# Mutating a minibinder against a bacterial heptosyltransferase

A tryptophan stood at the centre of the binding site on the target, the bacterial autotransporter strand-loop-strand O-heptosyltransferase. Facing it were the strands of an 86-residue minibinder. All structures and outcomes here were computed predictions, untested by experiment.

Target sequence: MGLFFKGDTDHQPYDFRQVGLHHTAGYILGVDPQESAPRLPEDLPREIAEPYVCIATKATTLAKMWNNGYGWDLVVDHLKQLGYRVLCIDKERIQGLGHVWSQIPHDAEDFTGDRPLLERAAMLRHAEFFVGLSSGLSWLAWSAGTPVVMISGFTLPTNEFATPYRVINTHACHACWNAMDTEFDHKDYFWCPRHKGTEQAYECTRAITGQQVINVIERLRKDLQLTAPNEQKK

Starting binder: MVEKLLNFLSKRIPKSLLKKALKYLKMAEKEFGEDFKRFAEFVLNNAKKAKVKFDEEFVFIIVGNEESHGKLLLDFKNGQVYLQIQ

That tryptophan, Trp101, shared the target surface with Arg93, Tyr70 and His106. Each step mutated the best design so far, called the reference.

## Step 1: Val52 to Pro, Lys53 to Arg, Phe60 to Leu, Lys71 to Ser

This variant was predicted to be strongly affinity-lowering, and no reliable pose emerged. Binder Phe60 and Lys71 had both rested on target Trp101, with Lys71 also salt-bridging target Asp73. Shortening them may have hurt, as may proline in a strand.

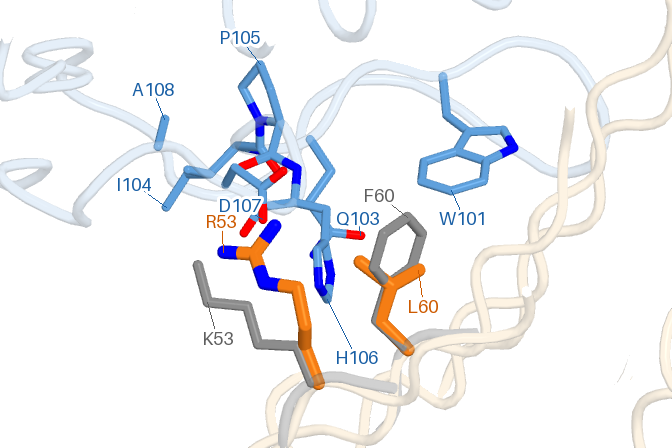
Lys53 to Arg and Phe60 to Leu on the reference pose near target Trp101 and His106, with old side chains gray, new ones orange and target residues blue. The close-ups each come from a single predicted structure, whose polar contacts are dashed; the text counts only contacts that most of the models share.

## Step 2: Phe32 to Tyr, Asp35 to Met, Gly64 to Pro, Glu66 to Tyr

The model said these mutations greatly weakened the interface, and it could not place the binder confidently. The original residues had contacted target His99, Tyr70 and their neighbours. Proline possibly disturbed the backbone hydrogen bond between binder Gly64 and target Tyr70, but no mutation was isolated.

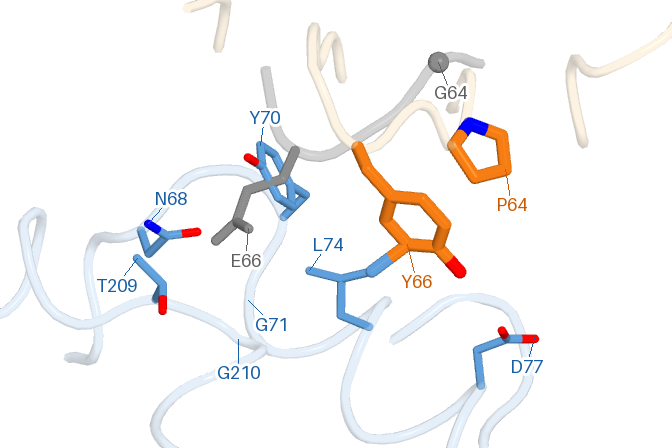
Glu66 to Tyr and Gly64 to Pro near target Tyr70 and Leu74.

## Step 3: Leu73 to Tyr

In predicted binding, Leu73 to Tyr made the binder far superior, and it became the reference. Tyrosine kept leucine's packing against target Ile94 and Trp101 and also reached Gln103. That wider coverage apparently outweighed losses elsewhere, including two hydrogen bonds from binder Glu66.

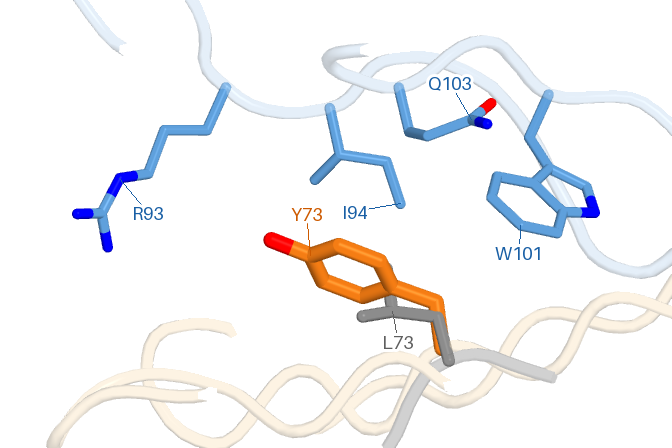
Leu73 to Tyr beside target Ile94, Trp101 and Gln103.

## Step 4: Lys51 to Glu, Val52 to His, Glu57 to Pro, Glu66 to Asn

For this set, the model expected binding to fall steeply, and the pose was uncertain. Binder Lys51 had paired with target Asp107, and binder Glu57 with target Arg93. Reversing one charge and removing the other plausibly contributed.

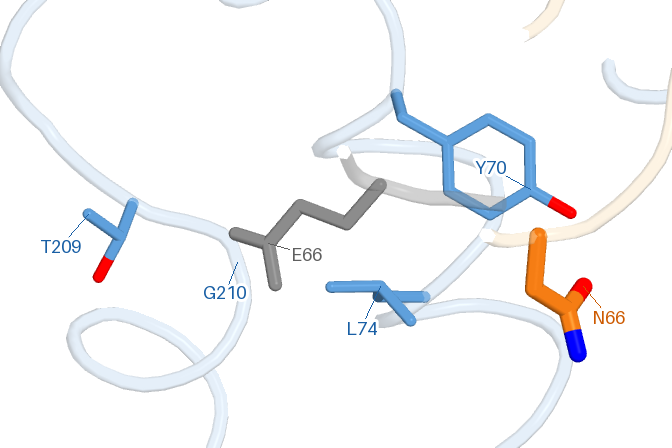
Glu66 to Asn on the reference pose near target Tyr70 and Leu74.

## Step 5: His69 to Tyr

With His69 to Tyr introduced, computed affinity held about steady, so histidine stayed. Either ring lay against target Gly69 and Tyr70, suggesting that both served the same purpose.

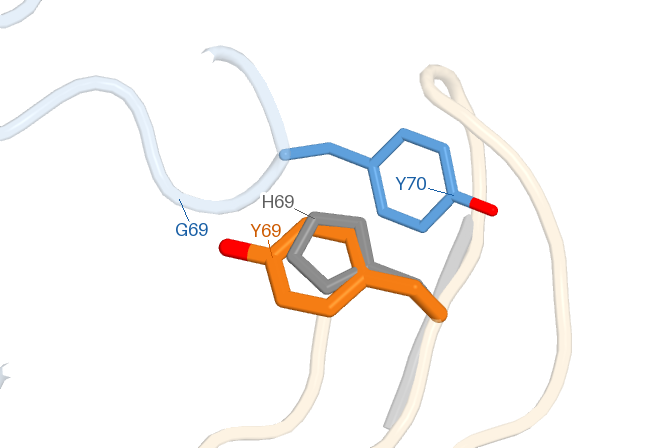
His69 to Tyr beside target Gly69 and Tyr70.

## Step 6: Glu66 to Met, Asp75 to Lys, Leu83 to Ala, Gln84 to Ser

This combination was modelled as sharply affinity-lowering, without a dependable pose. Binder Leu83 had hydrogen-bonded through its backbone to target Gly98, His99 and Trp101, while binder Gln84 leaned on that tryptophan. Trimming both may have loosened this strand, though the other mutations could also have mattered.

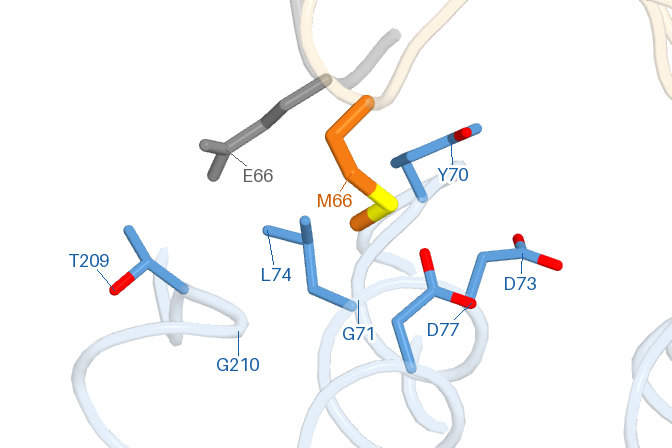
Glu66 to Met on the reference pose near target Tyr70 and Leu74.

## Step 7: Val2 to Ile

The model said Val2 to Ile left the interface intact, and the reference was retained. Neither residue, in the binder's first helix, made lasting contact with the target.

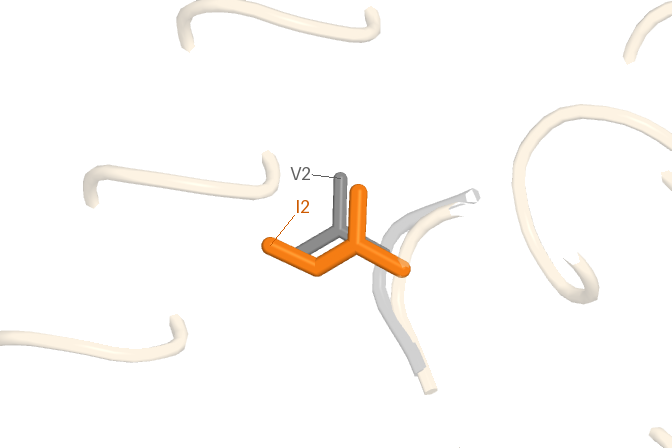
Val2 to Ile, with no target residue nearby.

## Step 8: Phe60 to Tyr

Phe60 to Tyr left predicted binding on par with the reference and was not adopted. The ring, on the second strand, still touched target Trp101, Gln103 and His106. An added hydrogen bond to Gln103 brought no evident benefit.

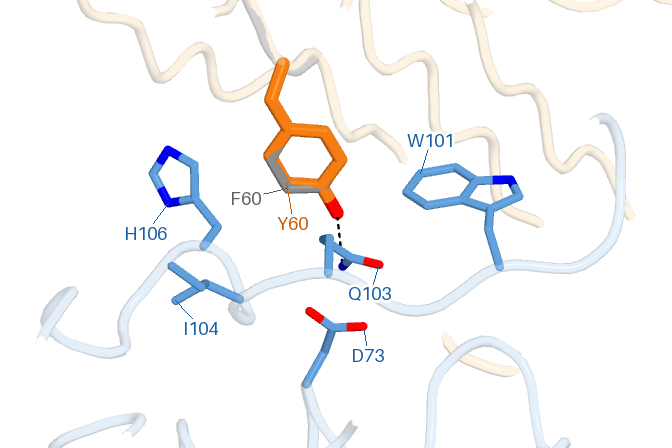
Phe60 to Tyr among target Trp101, Gln103 and His106.

## Step 9: Phe32 to Tyr, Lys51 to Glu, Phe58 to Leu, Asn65 to Gln

Here the model expected binding to drop heavily and offered no trustworthy pose. As in step 4, binder position 51 took the same charge as its former partner, target Asp107. Removing binder Phe58's ring from target Arg93 was another possible cost.

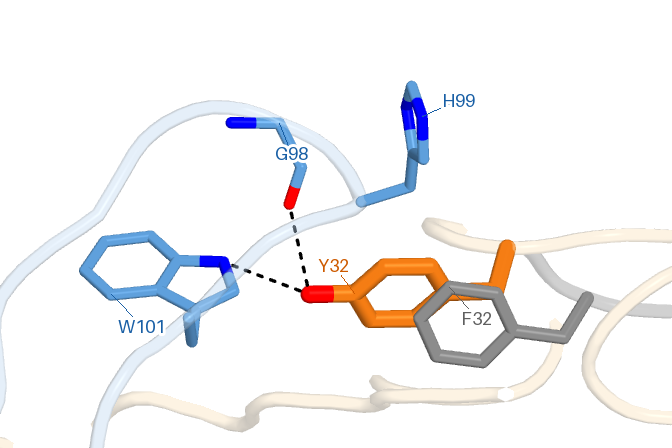
Phe32 to Tyr near target Gly98 and His99.

## Step 10: Phe58 to Tyr, Phe60 to Tyr, Tyr73 to Asp, Gln84 to Asn

With these four introduced, predicted affinity rose, and all entered the new reference. Binder Asp73 still contacted target Ile94 and Trp101, but added a salt bridge to Arg93 and a hydrogen bond to Gln103. Binder Tyr58 stayed against the arginine, Tyr60 lost touch with target His106, and Asn84 gave up a hydrogen bond to target Trp101.

Target Arg93 exchanged partners, from binder Asp55 and Glu57 to Asp73 and Asp75. Acids on the third strand perhaps held it better, although no single mutation could be credited.

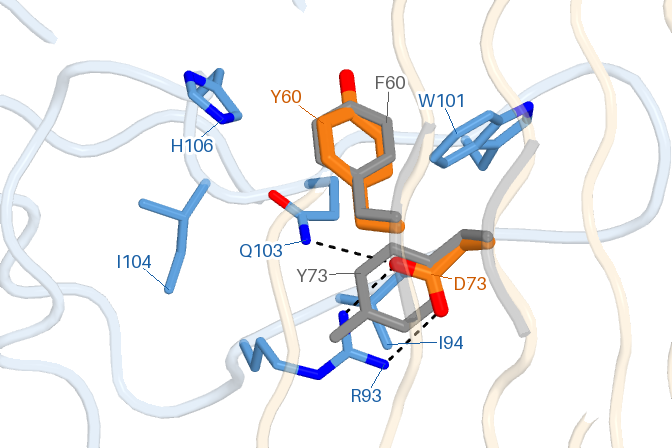
Tyr73 to Asp and Phe60 to Tyr near target Arg93, Trp101 and Gln103.

## Step 11: Lys51 to His, Val52 to Thr, Lys53 to Ser, Gly64 to Phe

The prediction marked this variant as strongly affinity-lowering. Binder His51 still met target His106 but lacked lysine's salt bridge to Asp107, and binder Ser53 no longer reached His106. Binder Phe64 traded a backbone hydrogen bond with target Tyr70 for packing on His106. Any of these losses could have contributed.

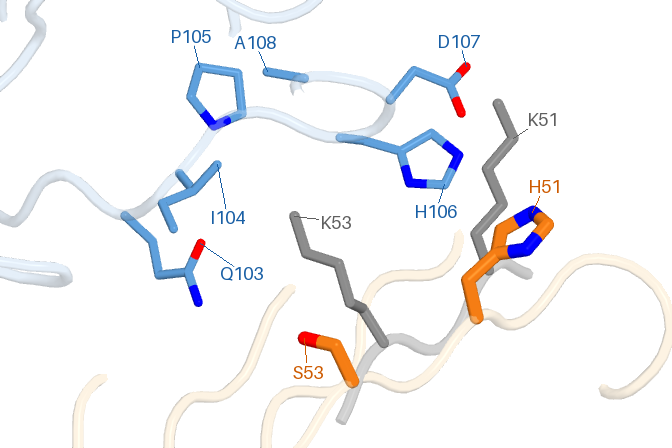
Lys53 to Ser and Lys51 to His near target His106 and Asp107.

## Step 12: Lys71 to Arg

According to the model, Lys71 to Arg severely weakened the interface. Lysine had bonded to target Asp73 and the Gly69 backbone. Arginine stayed on target Trp101 but turned to Gln103 and the Ile104 backbone, and binder Asp73 lost its bridge to target Arg93. Positive charge alone seemed insufficient without lysine's shape.

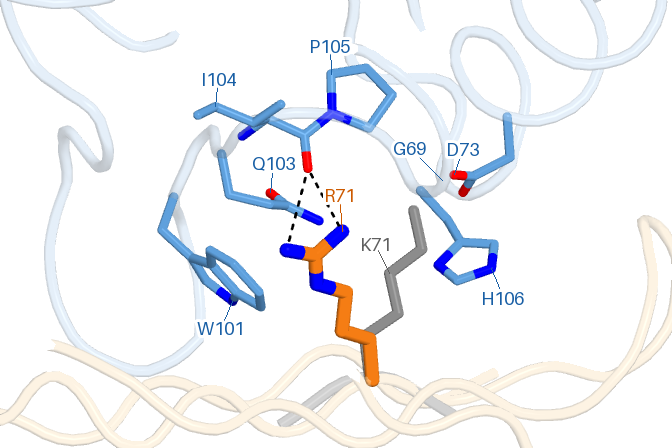
Lys71 to Arg among target Gly69, Asp73, Trp101 and Ile104.

## Step 13: Leu83 to Thr

Leu83 to Thr made the binder far inferior to the reference in modelled binding. The backbone hydrogen bonds to target Gly98, His99 and Trp101 vanished, as did packing on His99, and the pose shifted. A larger, nonpolar side chain may have helped hold that backbone in place.

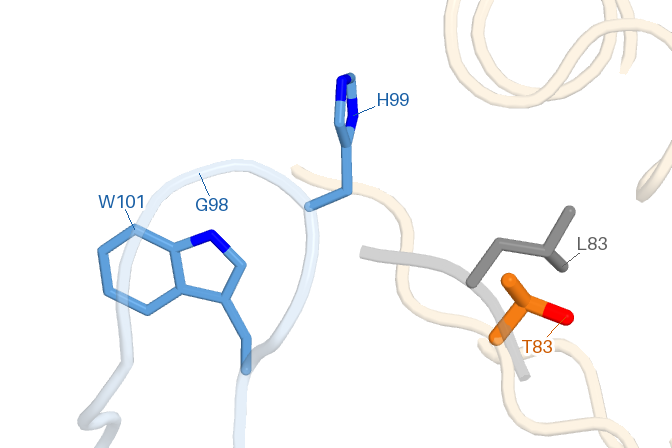
Leu83 to Thr with target Gly98, His99 and Trp101.

## Step 14: Ile62 to Thr, Gly64 to Lys, Asn65 to Thr, His69 to Tyr

Binding was expected to fall sharply for this group, whose placement remained unclear. His69 to Tyr had been neutral on an earlier reference, so suspicion fell on the others, particularly the removal of binder Ile62 from target His106 and of binder Gly64 from target Tyr70.

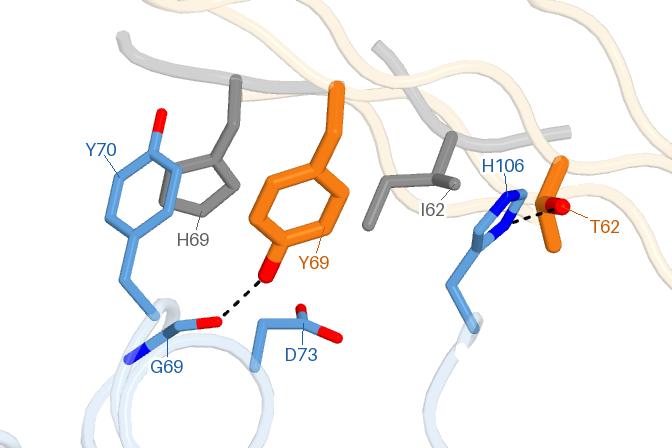
His69 to Tyr and Ile62 to Thr near target Tyr70 and His106.

## Step 15: His69 to Arg

With His69 to Arg in place, computed affinity fell far. The binder shifted, and position 69 left target Gly69 and Tyr70 for the Glu199 backbone and the like-charged Arg206. Given the tolerance for tyrosine, the original spot probably favored an aromatic ring.

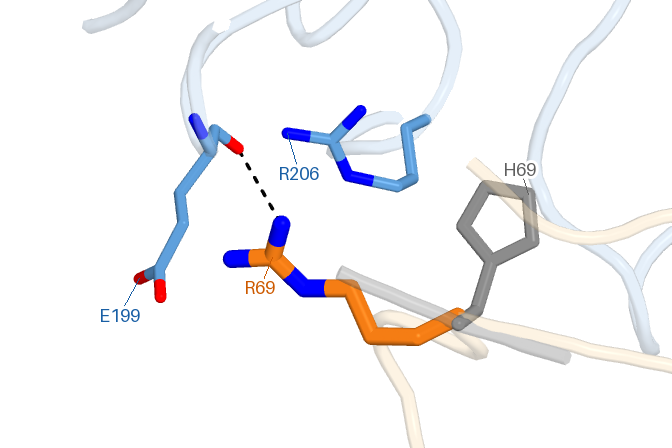
His69 to Arg near target Glu199 and Arg206, with the old binder overlaid on the new pose.

## Step 16: Tyr82 to Leu

Tyr82 to Leu was predicted to be heavily affinity-lowering. Tyrosine, on the fourth strand, had spanned target Ile94, Gly96, Leu97 and Trp101. Leucine reached only Ile94 and Trp101, suggesting that this nonpolar patch needed a broad side chain.

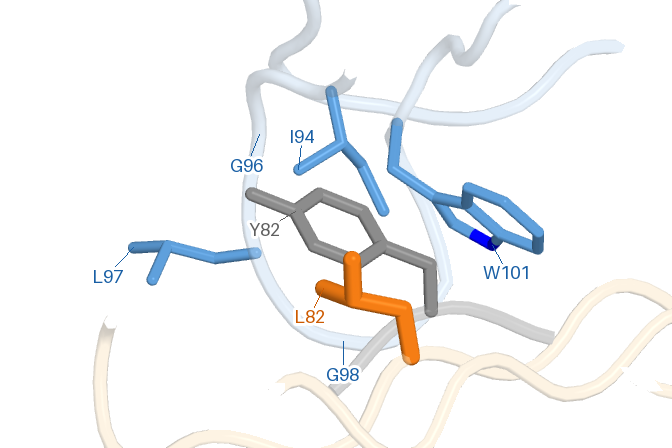
Tyr82 to Leu beside target Ile94, Gly96, Leu97 and Trp101.

## Step 17: Tyr60 to Leu, His69 to Tyr, Asp73 to Leu, Leu83 to Ile

The model found the interface much weakened by these mutations. Binder Leu60 only grazed target Trp101 and Gln103. Target Arg93 lost its bridges to binder positions 73 and 75, though it regained binder Asp55. Binder Tyr69 and Ile83 largely preserved their contacts, making the two new leucines the likelier causes.

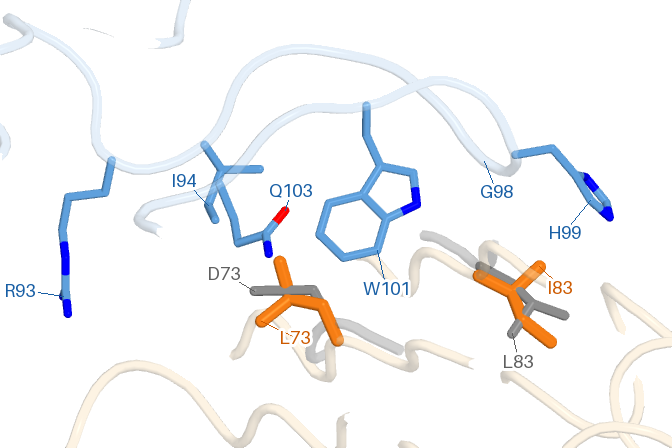
Asp73 to Leu and Leu83 to Ile near target Arg93, His99 and Trp101.

## The resulting design

The best design came from step 10 and was predicted to bind far better than the start. Its net mutations were Phe58 to Tyr, Phe60 to Tyr, Leu73 to Asp and Gln84 to Asn.

Final binder: MVEKLLNFLSKRIPKSLLKKALKYLKMAEKEFGEDFKRFAEFVLNNAKKAKVKFDEEYVYIIVGNEESHGKLDLDFKNGQVYLNIQ

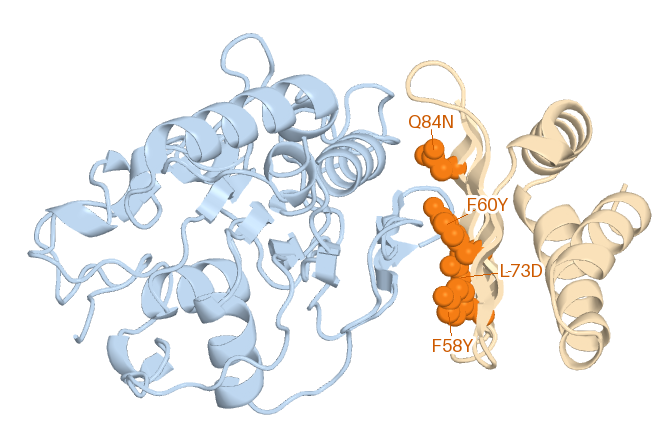
The final complex, with the target pale blue, the binder pale orange and side chains differing from the start as orange spheres.

## What the target wanted

The predictions favored aromatic rings at binder positions 60 and 82 around target Trp101, and histidine or tyrosine at 69 against target Tyr70. They also favored keeping binder Leu83, and less certainly Gly64, both of which hydrogen-bonded through their backbones.

The preferred charges were binder Lys71 opposite target Asp73, probably binder Lys51 opposite target Asp107, and acids around target Arg93. At binder position 73, tyrosine outdid leucine, and aspartate served well alongside three other mutations; both reached target Gln103.

The predictions argued against shrinking the rings to leucine, placing arginine at binder position 69 or 71, or putting threonine at 83. Prolines and charge reversals at the interface also looked unfavorable, though they appeared only in combinations.